A minibinder against a DUF465 domain-containing protein from Myxococcia

A lone tryptophan stood out in the target, a large aromatic side chain on a helix rich in lysine and acidic residues. The target was a DUF465 domain-containing protein from Myxococcia, or possibly one domain of it, and the binder was a helical miniprotein of 86 residues.

Target sequence: MSKQHARTIPQDRTRSHLEKKHAELSDRVEALDSRISLTPSEELELHQLKKQKLWAKDALESVG

Starting binder sequence: PSEAEELLERAAEEVRRRLGPEMAEAHERVVRENGMSIEDGLVFARFLVLMDLEEPDLSPEERRSAEEALRGIEAAMREFERRFLQ

All structures and binding effects described here were predicted by computation, and none was measured. Each step mutated the current lead, the best design up to that point, and was compared with it.

Step 1. Met51Val scored far above the starting design and became the current lead. The start had no reliably modelled position on the target, whereas Val51, on the binder's third helix, nestled against target His17, Leu18 and Lys21. A compact hydrophobic side chain probably fitted there more easily than the longer methionine.

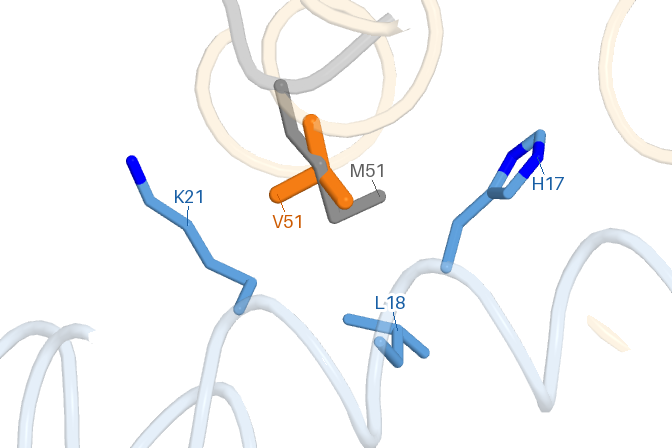
Met51Val is shown with target His17, Leu18 and Lys21, the old side chain in gray, the new one in orange and the target residues in blue. The close-ups each come from a single predicted structure, whose polar contacts are dashed; the description keeps to bonds found in a majority of the models.

Step 2. Phe47Gly scored far below the lead and was dropped. One turn from Val51, the binder's ring had lain against target Lys21, Leu25, Gln52, Trp55 and Ala56. With glycine no convincing complex emerged, suggesting that this broad packing anchored the binder.

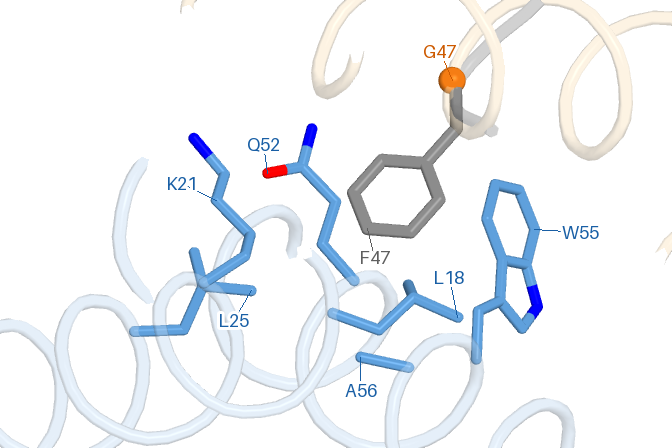
Phe47Gly is laid onto the earlier design's pose, among target Leu18, Lys21, Leu25, Gln52, Trp55 and Ala56.

Step 3. With Phe44Tyr, the design scored far below the lead, which stayed unchanged. Phe44, also on the binder's third helix, had rested on target Trp55, but the variant could not be placed with confidence. Tyrosine adds only a hydroxyl, so the site may have lacked room or a hydrogen-bond partner for it.

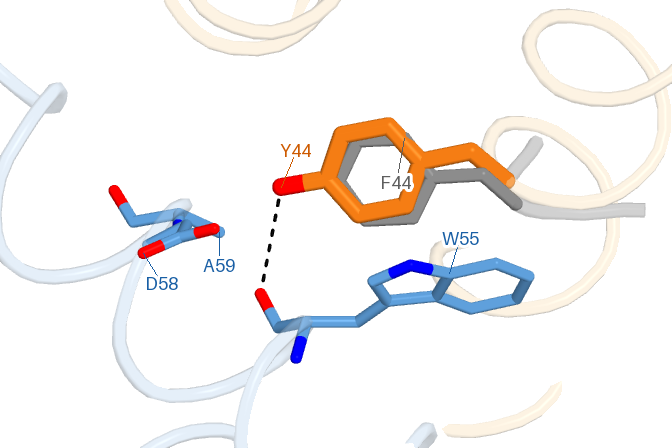
Phe44Tyr appears beside target Trp55, Asp58 and Ala59.

Step 4. Arg17Met scored about level with the lead and was not kept. The arginine, in the binder's first helix, had only grazed target Thr8, and methionine made no lasting contact. Neither side chain appeared to contribute much.

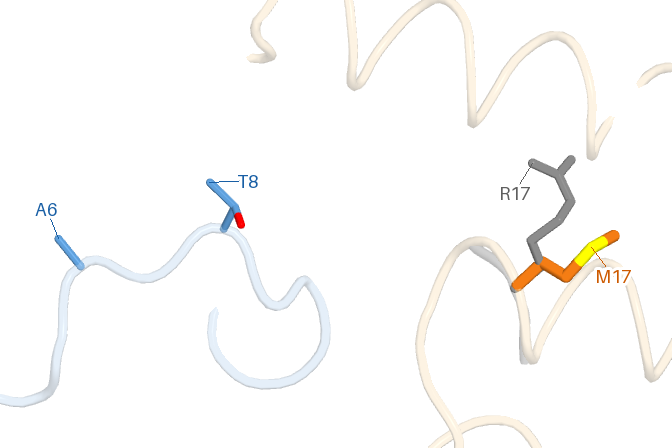
Arg17Met is drawn with target Ala6 and Thr8.

Step 5. Asn34Arg scored above the lead and replaced it. Asparagine, on the binder's second helix, had scarcely reached target Asp58, while the longer, positively charged arginine formed a salt bridge with it. That pairing was the likeliest source of the gain, although binder Ala26 also settled against target Val63.

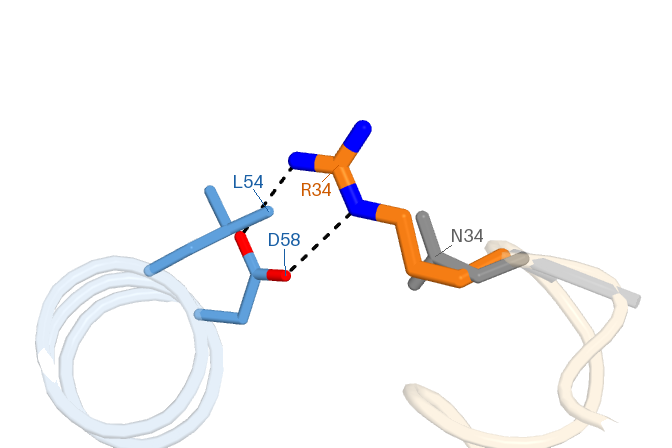
Asn34Arg is shown alongside target Leu54 and Asp58.

Step 6. Phe47Leu scored far below the current lead and was set aside. Leucine kept the contacts with target Lys21 and Gln52 but gave up Leu25, Trp55 and Ala56. Elsewhere, binder Asp40 met target Trp55, and binder Ala26 left target Ser62 and Val63. Hydrophobic character alone seemed insufficient without the reach of the flat ring.

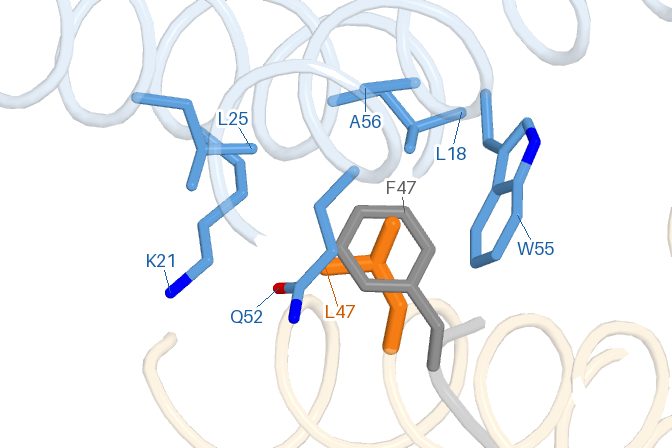
Phe47Leu appears among target Leu18, Lys21, Leu25, Gln52, Trp55 and Ala56.

Step 7. The Val51Glu variant scored far below the lead, so valine stayed. Glutamate packed against target Lys21 and formed a salt bridge with it, but lost the packing on His17 and Leu18. Binder Glu54 also lost its own bridge to that lysine, and binder Arg29 its hydrogen bond to the backbone of target Ser62. The mutation apparently traded one ion pair for another at the cost of nonpolar contact.

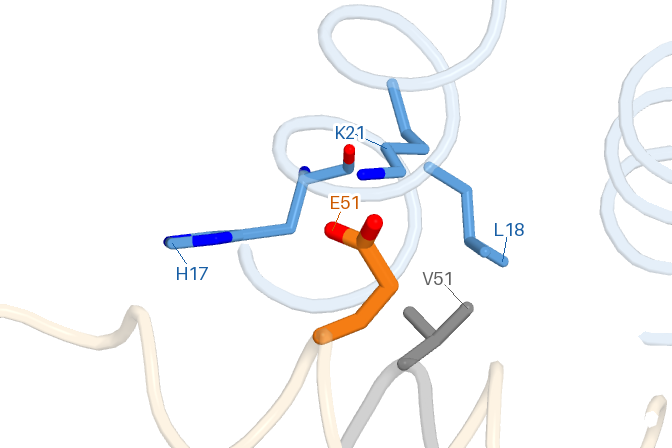
Val51Glu is drawn with target His17, Leu18 and Lys21.

Step 8. Phe44Val scored far below the lead and was discarded. Replacing the ring that had rested on target Trp55 left no dependable binding arrangement. Taken with the tyrosine result, this suggested that binder position 44 needed both aromatic bulk and a nonpolar tip.

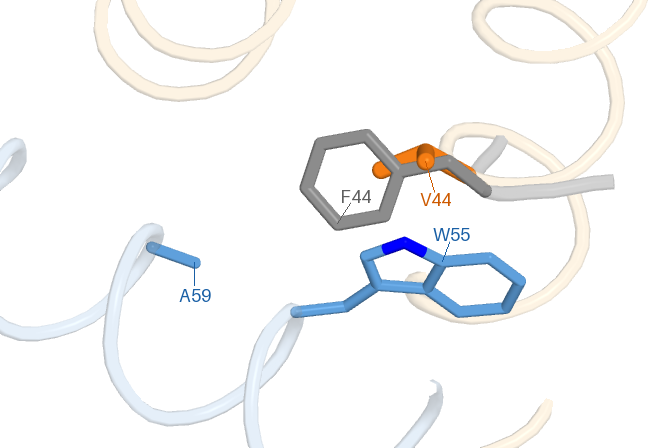
Phe44Val is shown beside target Trp55 and Ala59.

Step 9. Val43Gly scored above the lead and was carried forward. Valine, on the binder's third helix, had pressed against target Trp55, which glycine only brushed. Glycine usually costs a helix some stability, but here it may have given the tryptophan room to settle against the binder's two phenylalanines.

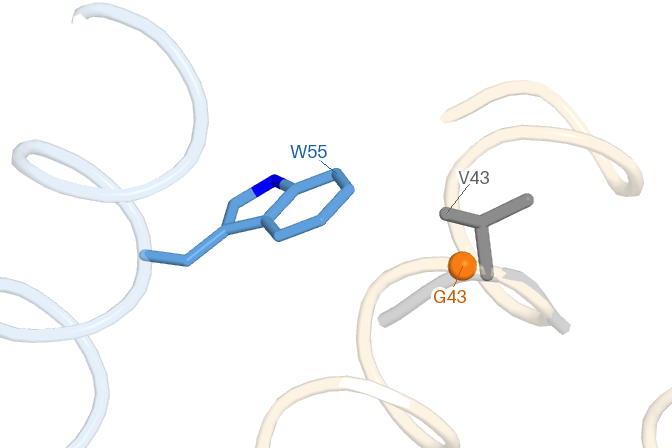
Val43Gly appears next to target Trp55.

Step 10. Asp52Tyr scored below the lead and was not retained. The aspartate, on the binder's third helix, had lightly touched target His17, whereas tyrosine leaned on Ile9 in a target loop. Binder Glu54 gained packing on target Lys21, but binder Glu22 lost its hydrogen bond to target Gln11 and binder Ala26 its contact with target Val63. Accommodating the ring may have cost more than it returned.

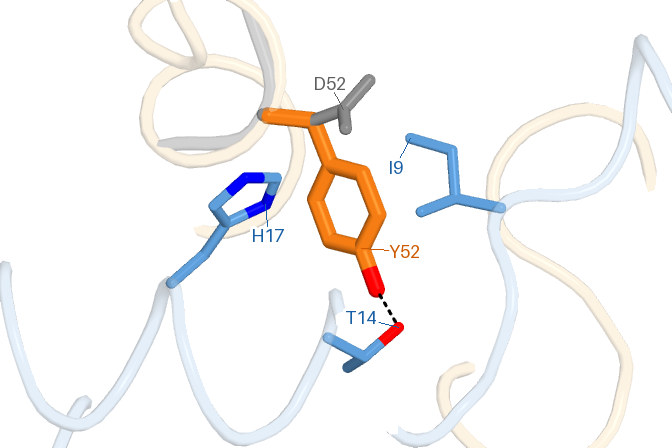
Asp52Tyr is shown with target Ile9, Thr14 and His17, the old binder laid onto the new pose.

Step 11. With Glu55Leu, the design scored below the lead, and glutamate stayed. From a binder loop, it had contacted target His17 and formed a salt bridge with Lys20. Leucine packed on target Ile9 and His17 but could not pair with the lysine. The binder shifted, gaining bonds to target Arg7 while losing hydrogen bonds to Gln11 and Ser62, so the missing bridge was probably only part of the cost.

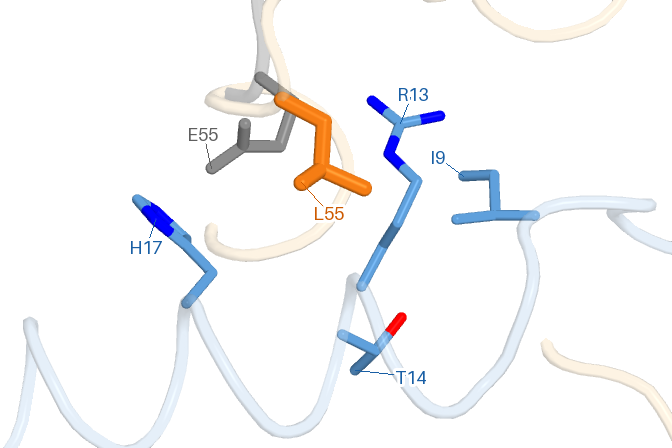
Glu55Leu is drawn with target Ile9, Arg13, Thr14 and His17, the old binder laid onto the new pose.

Step 12. Leu19His scored roughly even with the lead and was left out. Leucine, in the binder's first helix, had skimmed target Thr14, and histidine touched Thr8 and Thr14 just as lightly. Elsewhere, new contacts with target Ile9 and His17 may have offset losses at Ser62 and Val63.

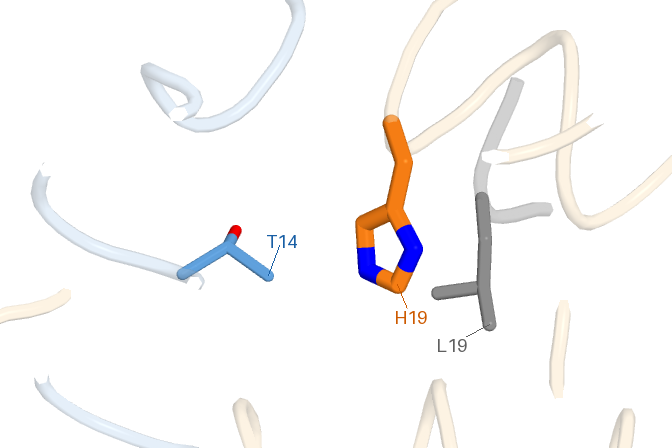
Leu19His appears near target Thr14.

Step 13. Gly43Ile scored below the current lead, which kept its glycine. Isoleucine restored side-chain packing on target Trp55, with no other change in contacts. Since glycine had now outscored both valine and isoleucine, branched bulk at this position probably crowded the tryptophan.

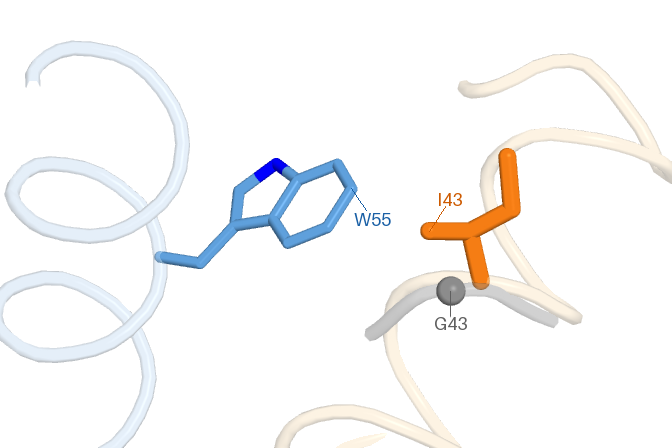
Gly43Ile is shown beside target Trp55.

Step 14. Val30Ile + Glu33Arg scored above the lead, and both mutations were adopted. On the binder's second helix, isoleucine kept valine's packing on target Asp58 and extended it to Ser62. Glutamate had made no persistent contact, while arginine just reached target Asp58. The binder's first helix also gained backbone hydrogen bonds and packing at target Thr8 and Ile9, although binder Ala26 loosened from target Ser62 and Val63, and binder Phe44 from target Ala59. Fuller packing or a more suitable charge could have helped, but neither mutation was tested alone.

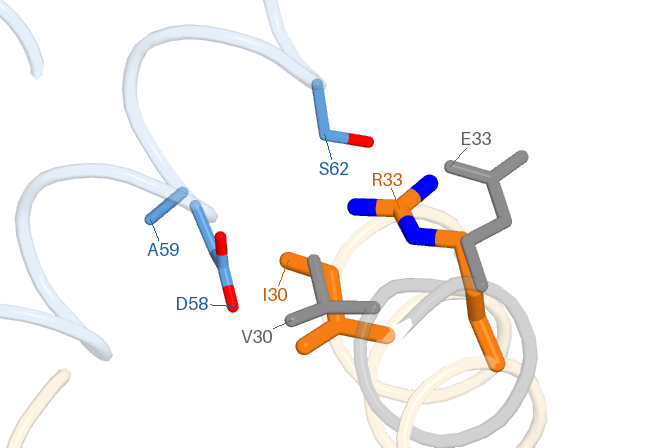
Val30Ile + Glu33Arg is drawn with target Asp58, Ala59 and Ser62.

Step 15. Ala26Glu + Arg33Gly scored far below the lead, and neither was kept. Alanine, on the binder's second helix, had been in faint contact with target Ser62 and Val63, whereas glutamate packed on the serine and hydrogen-bonded to it. Glycine gave up arginine's slight touch on target Asp58. The binder moved, and its first helix lost its contacts with target Thr8 and Ile9. Crowding by glutamate or a helix loosened by glycine might have been responsible, but their effects could not be separated.

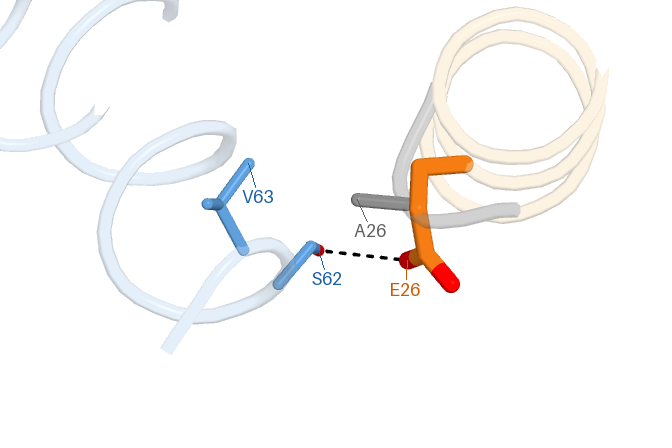
Ala26Glu appears with target Ser62 and Val63.

Step 16. Ile30Gln scored far below the lead and was rejected. Where isoleucine had packed on target Asp58 and Ser62, glutamine kept the Asp58 packing and hydrogen-bonded to that residue's backbone and to the serine. The binder shifted, its Arg33 pairing with target Glu61 while its first helix let go of target Thr8 and Ile9. The new polar bonds seemed to favor a poorer overall placement.

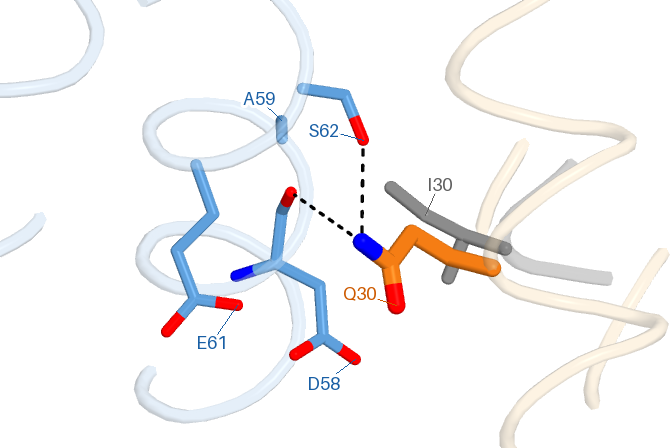
Ile30Gln is shown among target Asp58, Ala59, Glu61 and Ser62.

The best design was the lead from step 14. It carried Val30Ile + Glu33Arg + Asn34Arg + Val43Gly + Met51Val, scored far above the start and had a confidently predicted interface.

Final binder sequence: PSEAEELLERAAEEVRRRLGPEMAEAHERIVRRRGMSIEDGLGFARFLVLVDLEEPDLSPEERRSAEEALRGIEAAMREFERRFLQ

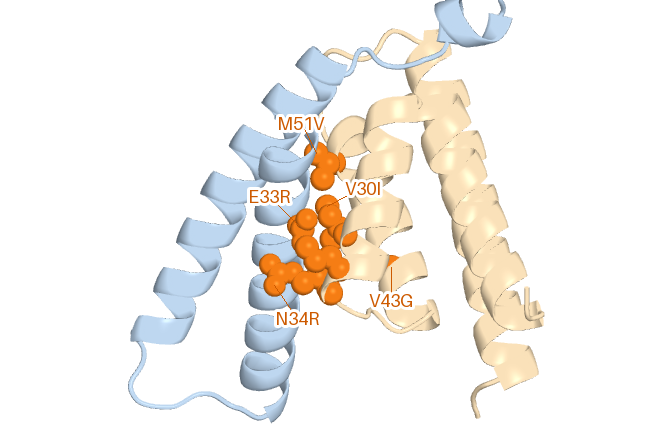
The final complex is shown with the target in pale blue, the binder in pale orange and the side chains that differ from the start as orange spheres.

Against this target, the predictions favored a closely fitted nonpolar core on the binder's third helix. Phe44 and Phe47 met target Trp55, Gly43 appeared to leave it room, and compact Val51 lay against target His17, Leu18 and Lys21. On the binder's second helix, they favored nonpolar Ile30, introduced together with Arg33, and a positive Arg34 opposite target Asp58. Binder Asp40, Glu54, Glu55 and Glu62 paired with target Lys51, Lys21, Lys20 and Arg13 respectively, although only Glu55 was tested by mutation. The substitutions tried at binder positions 17 and 19 mattered little.

The predictions disfavored shrinking either binder phenylalanine, adding a hydroxyl at 44, branched bulk at 43, methionine or glutamate at 51, tyrosine at 52, leucine at 55 and glutamine at 30. They also argued against adding a hydrogen bond or salt bridge at the expense of existing packing.